# Mutating a nanobody against Yarrowia profilin

The target is profilin from an unclassified Yarrowia.

Target sequence: MSEIAKALDAMLQDSGELSGAIAMRPDYLCIGARGCAVPKDASHFAEAEKLFDADGCVSIDFKDYLVTLQKGQGVIIGVYRPK

Starting nanobody, numbered sequentially rather than by an antibody scheme: QVQLVESGGGLVQAGDSLRLSCAASGRTSRVKTMAWFRQAPGKEREFVAAILLKTGTTYYADSVRGRFTISKDNAKNTVNLRMNSLKSEDTAIYYCAAKWAVILEENTFSTDGAYWGQGTQVTVSS

The two are predicted to dock like this:
Amino acid sequence: MSEIAKALDAMLQDSGELSGAIAMRPDYLCIGARGCAVPKDASHFAEAEKLFDADGCVSIDFKDYLVTLQKGQGVIIGVYRPK
Amino acid sequence: QVQLVESGGGLVQAGDSLRLSCAASGRTSRVKTMAWFRQAPGKEREFVAAILLKTGTTYYADSVRGRFTISKDNAKNTVNLRMNSLKSEDTAIYYCAAKWAVILEENTFSTDGAYWGQGTQVTVSS
């Protein structure tokens, strides 16, 4: 929990291009959200499960943002960039 | 880069059907979503329909739901729009669009980062 929160905070601090970040379990339960990301977004991203490419990545037109999801080791990370 | 060429527009009477096609060429392997937009004179370009190429999932604007059908032909890298029960308010230039991002809801296809065709005119007389 706190390791995920620290990672999301660091991502936003390290990049001026990101407006938000979200971390989710493989079942799309939100375990952290920062910036413009809200936990409820995770239920929308569950609909993208069949759309990931071979590198475990998908980009989504989502509200006012381009959201890129990346599957990792036991976690799915989403980053939000303004359109 | 992706090139899109629309075809199939024309002049028809209200109640008629028409089929538009959009052929995609170039670096199409990264294209995830294809869509149709339309623009009537004096109005902004508006979303009509979209299809996710991987799953075949389709999305429609409320104004065309039940009358228009978007479909894909993977063998020819084409997307079609079958337009039934045409009305005069369907008169517009119809544009094909493609992009690398997916959508999860109708009417969320952003124009930023999209590739566009030249458009094909559809005119529906009463």
């Amino acid at each position: 929990m706190s390791e995920i929160a620290k990672a999301l905070d660091a991502m936003l601090q390290d990049s001026g291009e990101l407006s938000g970040a979200i971390a989710m379990r493989p079942d799309y339960l939100c375990i952290g959200a920062r910036g413009c990301a809200v936990p409820k977004d995770a239920s929308h991203f569950a609909e993208a499960e069949k759309l990931f490419d071979a590198d475990g990545c998908v980009s989504i037109d989502f509200k006012d943002y381009l959201v890129t999801l990346q599957k990792g080791q036991g976690v799915i990370i989403g980053v939000y960039r303004p359109k | 880069q992706v090139q899109l060429v629309e075809s199939g527009g024309g002049l028809v009477q209200a109640g008629d059907s028409l089929r538009l096609s959009c052929a995609a060429s170039g670096r199409t392997s990264r294209v995830k979503t294809m869509a149709w937009f339309r623009q009537a004179p004096g109005k902004e370009r508006e979303f009509v329909a979209a299809i996710l190429l991987k799953t075949g999932t389709t999305y429609y604007a409320d104004s065309v739901r039940g009358r228009f059908t978007i479909s894909k032909d993977n063998a020819k890298n084409t997307v079609n729009l079958r337009m039934n029960s045409l009305k005069s308010e369907d008169t517009a230039i119809y544009y094909c669009a493609a992009k690398w991002a997916v959508i999860l809801e109708e009417n969320t296809f952003s124009t930023d980062g999209a590739y566009w065709g030249q458009g094909t005119q559809v005119t529906v007389s009463s």

All structures and binding effects here are computed estimates, and only experiments could confirm them.

## Candidate 1

What does F109L+S110K, in the nanobody's CDR3 loop, do to binding?

Prediction: The pair is predicted to impair binding, so the starting design remains the baseline. Position 109 still grazes target D61, and position 110 keeps its backbone hydrogen bond to D61 and its contact with target K83. However, that contact now pairs lysine with lysine, and binder K99 also comes near K83, which suggests charge repulsion.

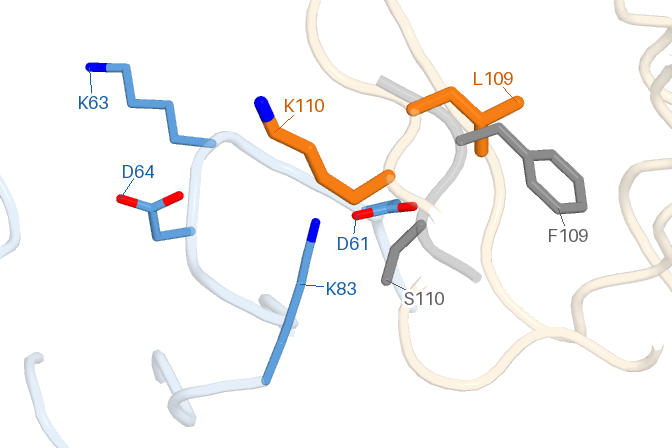
S110K and F109L near target D61 and K83, with old side chains gray, new ones orange and target residues blue. Each close-up shows one of several predicted models, with close polar atoms joined by dashes; the text counts only contacts that most of the models share.

## Candidate 2

How does T55W+V102K+L104S+S110D, spanning CDR2 and CDR3, fare?

Prediction: Predicted affinity is far lower, and the baseline stays. Beforehand, binder T55 and V102 lie against target L51, while V102 and L104 cover target I60. The mutant cannot be placed reliably. Putting charged or polar groups on this hydrophobic patch is a plausible cause, though no single mutation can be blamed.

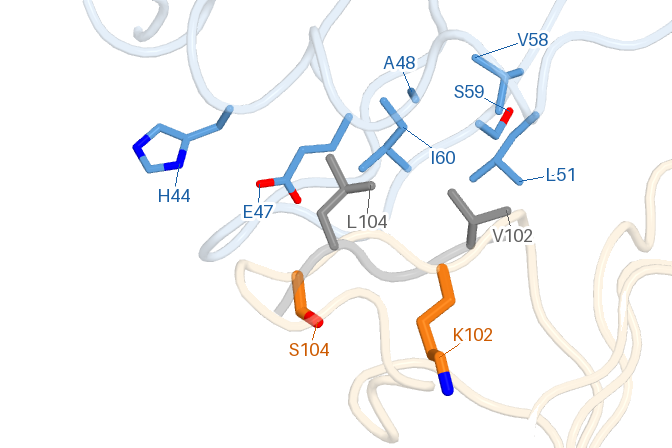
V102K and L104S beside target A48, L51, V58 and I60.

## Candidate 3

What follows from A101S in CDR3?

Prediction: This mutation is predicted to improve binding and enters the baseline. Alanine rests against target strand residues S59 and I60. Serine keeps the S59 contact and trades I60 for a hydrogen bond to target D61, which binder I103 now also touches. A small hydroxyl donor probably suits the neighboring carboxylate.

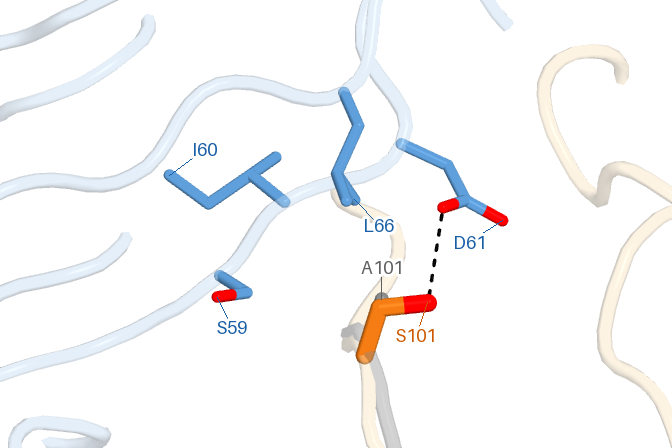
A101S with target S59, I60 and D61.

## Candidate 4

What happens with L52I+S101G?

Prediction: The candidate is much less likely to bind, by the model, and is dropped. In the baseline, CDR2 residue L52 meets target helix residue L51, and binder S101 bonds to target D61. No dependable complex emerges afterward. Glycine removes the hydroxyl and may loosen the loop, while isoleucine branches differently from leucine; either could matter.

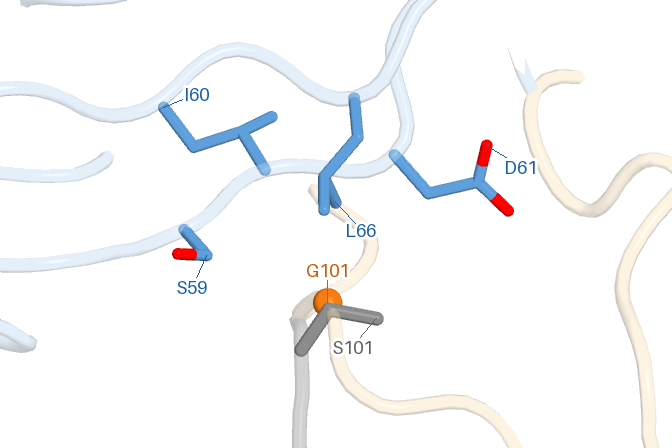
S101G alongside target S59, I60 and D61.

## Candidate 5

How does binding respond to T55S+L104Q+T108R+F109H?

Prediction: The set is predicted to diminish binding sharply and is not kept. Originally, binder T55 contacts target L51, binder L104 sits against target E47, A48 and I60, and binder T108 and F109 only skim the surface. The new arrangement is uncertain. Losing the nonpolar leucine may contribute, as in candidate 2, but neither case isolates it.

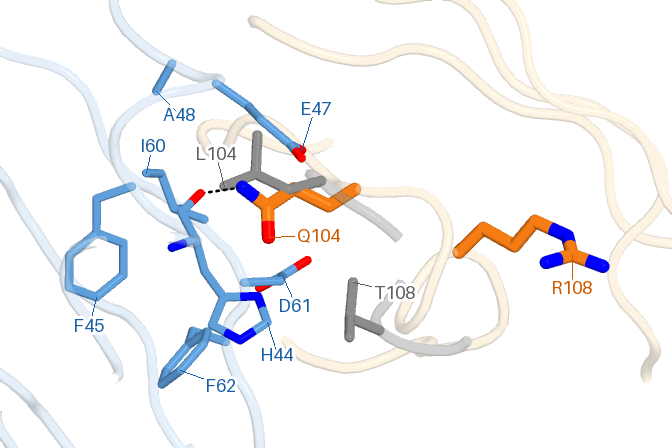
L104Q and T108R near target E47, A48, I60 and D61.

## Candidate 6

What is the effect of E106P+F109I in CDR3?

Prediction: Predicted affinity is higher, and both mutations carry forward. Position 106 has no lasting target contact before or after, and I109 only brushes target D61, as phenylalanine does, plus K83. Binder T108, however, gains contact with target F62. The benefit may be indirect, perhaps through loop shape, since proline restricts the backbone.

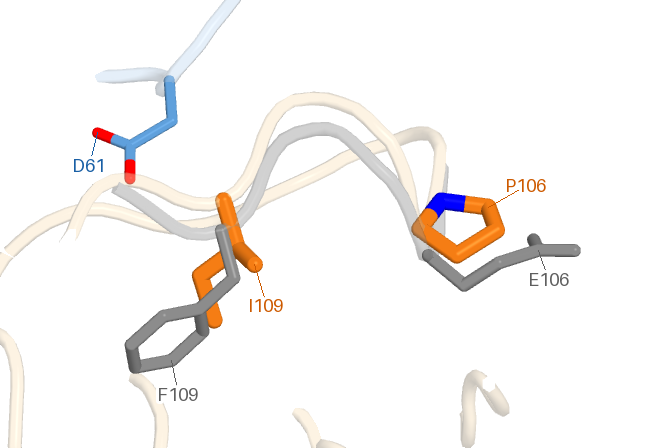
F109I and E106P with target D61.

## Candidate 7

What does the reversion S101A do in this setting?

Prediction: It is predicted to bind much worse, so serine stays. Alanine touches target S59, I60 and D61, but its side chain cannot hydrogen-bond to D61. A new bond from binder S110 to target K83 apparently fails to compensate. Together with candidate 3, this points to the hydroxyl at 101 as the useful feature.

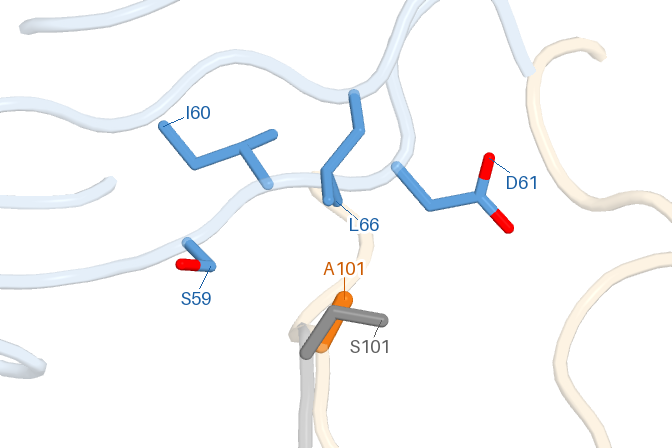
S101A next to target S59, I60 and D61.

## Candidate 8

Does T55V in CDR2 alter binding?

Prediction: Predicted affinity is about the same, and the baseline keeps threonine. Both side chains lean on target L51. Valine resembles threonine with a methyl replacing the hydroxyl, so this contact seems to depend on shape more than polarity.

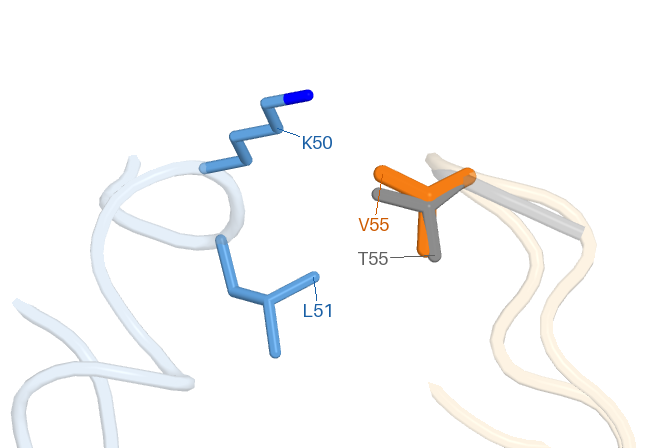
T55V beside target K50 and L51.

## Candidate 9

Where does K54R+K99R+V102F+I109M lead?

Prediction: This combination is predicted to impair binding severely and is set aside. In the baseline, binder K54 hydrogen-bonds to the backbone of target K50 and F52, binder K99 forms a salt bridge with target D61, and binder V102 nestles among target L51, V58 and I60. The mutant finds no convincing placement. Phenylalanine may overfill the valine's space, although the other mutations could share responsibility.

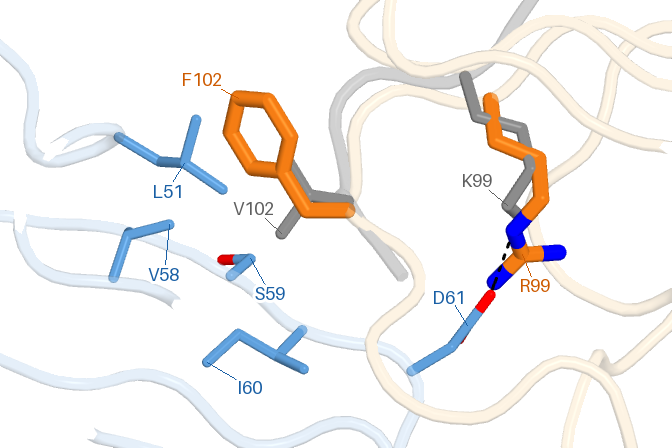
V102F and K99R among target L51, V58, I60 and D61.

## Candidate 10

How does R30S+T55V compare with the baseline?

Prediction: The pair is predicted to leave binding essentially unchanged, and neither mutation is adopted. Position 30, in CDR1, makes no persistent target contact as arginine or serine. Valine at 55 again preserves the contact with target L51, consistent with candidate 8.

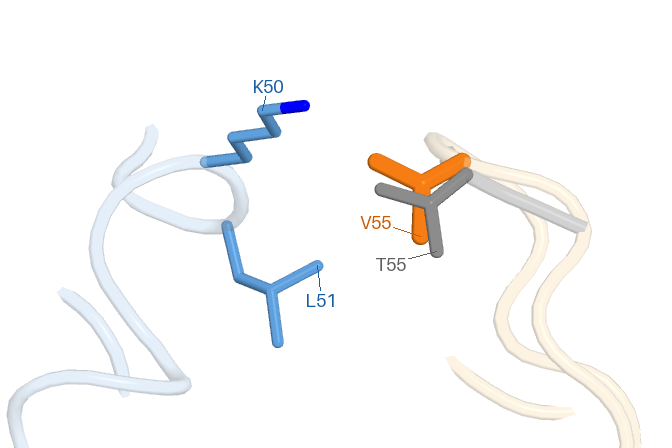
The T55V mutation with target K50 and L51.

## Candidate 11

What comes of W100N+T108Y+T111E+D112S, all in CDR3?

Prediction: Together they are predicted to boost binding, and this becomes the baseline. Y108 gives up threonine's hydrogen bond to the target D61 backbone, retains contact with target F62 and its own backbone bond to K83, and reaches target H44 and K63. Binder S112 settles against K83, binder L104 gains H44, N100 grazes target S59, and E111 has no stable contact. The broad ring plausibly helps, but the credit belongs to the group.

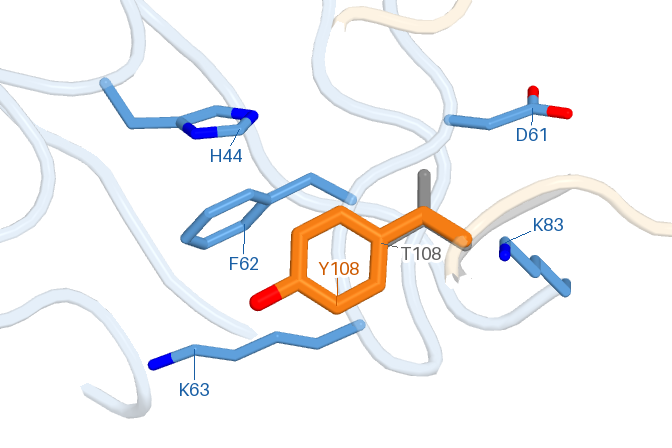
T108Y amid target H44, F62, K63 and K83.

## Candidate 12

What does K32H+S101Y+I103Y+Y108V do?

Prediction: By the model, this candidate is far less likely to bind, so the baseline holds. Before mutation, CDR1 residue K32 lightly touches target D53, binder S101 and I103 engage target D61, and binder Y108 spans target H44, F62 and K63. Afterward the complex is too uncertain to read. Crowding around D61 and losing the ring at 108 are both possible causes.

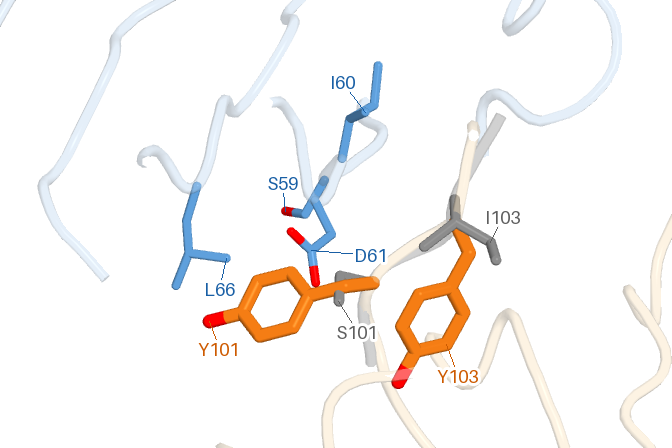
S101Y and I103Y near target S59, I60 and D61.

## Candidate 13

How does the nanobody fare with I109P+S112T?

Prediction: It is predicted to bind far worse, and the pair is discarded. The mutated positions keep their contacts, 109 faintly with target D61 and 112 with target K83. Yet binder Y108 loses target H44 and F62, and binder L104 also loses H44. One possibility is that proline, directly beside Y108, bends the loop and displaces the ring.

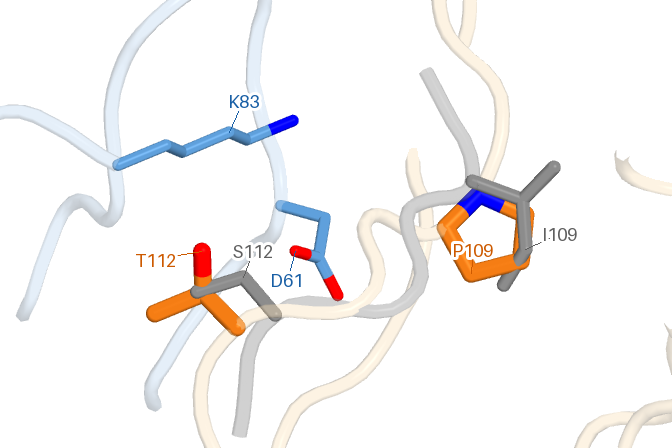
S112T and I109P with target D61 and K83.

## Candidate 14

What changes with Y108N alone?

Prediction: Predicted affinity holds roughly level, and tyrosine stays. Asparagine keeps the target F62 contact and the backbone bond to target K83. It no longer lies against target H44 or K63, and binder L104 loses H44 too. Its new hydrogen bond to the K63 backbone may offset those losses.

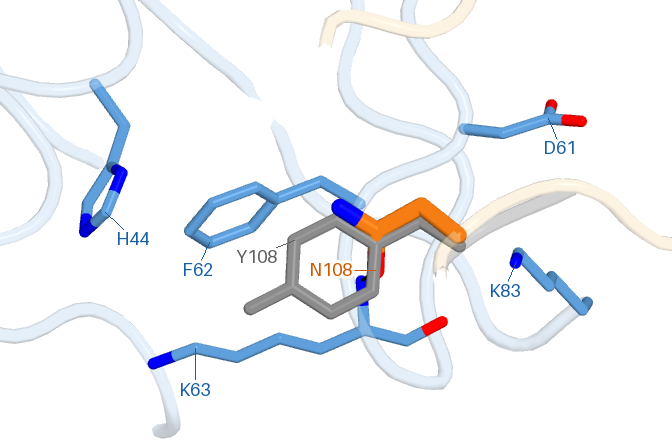
Y108N beside target H44, F62, K63 and K83.

## Candidate 15

What results from S101A+Y108V?

Prediction: The pair is predicted to diminish binding greatly, leaving the baseline in place. A101 touches target S59 and I60 but lacks the hydrogen bond to D61. V108 holds none of tyrosine's contacts, and binder L104 loses target H44. S101A is costly by itself in candidate 7, so valine's share is unclear.

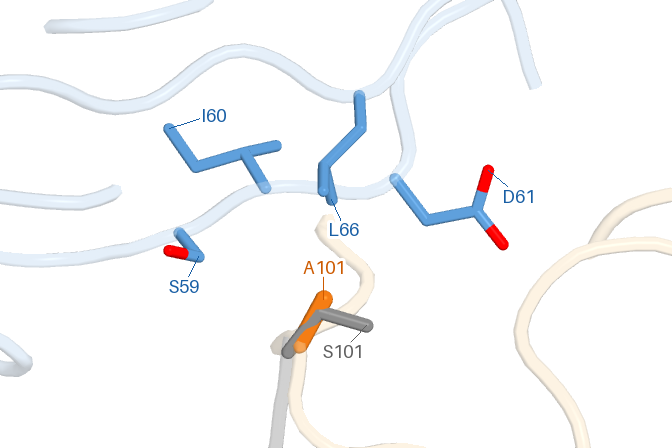
S101A shown with target S59, I60 and D61.

## Candidate 16

How does Y108L affect binding?

Prediction: Predicted affinity is much lower, so leucine is not retained. The contacts with target H44, F62 and K63 disappear, as does the backbone bond to target K83, and binder L104 parts from H44. Hydrophobicity alone appears insufficient here. Leucine offers neither a flat ring nor a polar group like asparagine's.

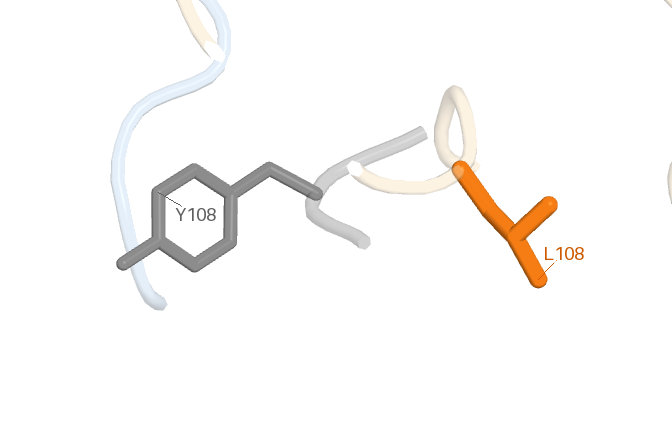
Y108L, with the old binder laid onto the new pose and no target residue close enough to draw.

## Candidate 17

What does Y108W bring?

Prediction: The candidate is predicted to bind about as well as the baseline, which keeps tyrosine. Tryptophan reproduces the contacts with target H44, F62 and K63 and the backbone bond to K83, suggesting that another aromatic ring can serve. Binder L104 again loses H44, so that contact looks dispensable.

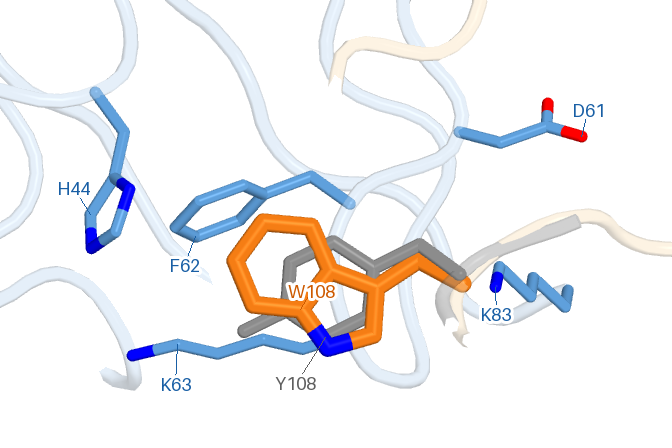
Y108W among target H44, F62, K63 and K83.

## The final design

The best design overall is candidate 11, which carries W100N+A101S+E106P+T108Y+F109I+T111E+D112S relative to the start. Its predicted affinity is far higher than the starting nanobody's, and its interface is modelled with confidence.

Final sequence: QVQLVESGGGLVQAGDSLRLSCAASGRTSRVKTMAWFRQAPGKEREFVAAILLKTGTTYYADSVRGRFTISKDNAKNTVNLRMNSLKSEDTAIYYCAAKNSVILEPNYISESGAYWGQGTQVTVSS

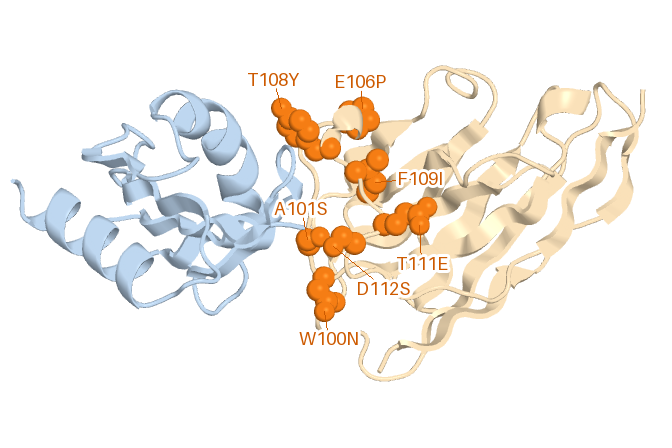
The whole final complex, with the target pale blue, the binder pale orange and side chains that differ from the start as orange spheres.

## What this target wants from a binder

The predictions favor a CDR3 that runs along the target strand, with binder V102 making backbone hydrogen bonds to target S59 and D61. Around D61, the binder supplies a salt bridge from K99, packing from I103 and a hydrogen bond from S101. The small hydroxyl at 101 is the best-supported preference, having been tested in both directions.

The target's hydrophobic patch around L51 and I60 appears to suit aliphatic side chains at binder 52, 102 and 104, although these positions change only in combinations. Binder 55 accepts threonine or valine, while neighboring K54 bonds to the target backbone.

At binder 108, the model favors a residue that stays against target F62, either aromatic tyrosine or tryptophan, or hydrogen-bonding asparagine. Small serines at binder 110 and 112 accommodate target K83.

The predictions argue most directly against alanine at binder 101 and leucine at 108. With less certainty, they discourage charge or bulk at 102, polar residues at 104, proline at 109 and added positive charge near target K83.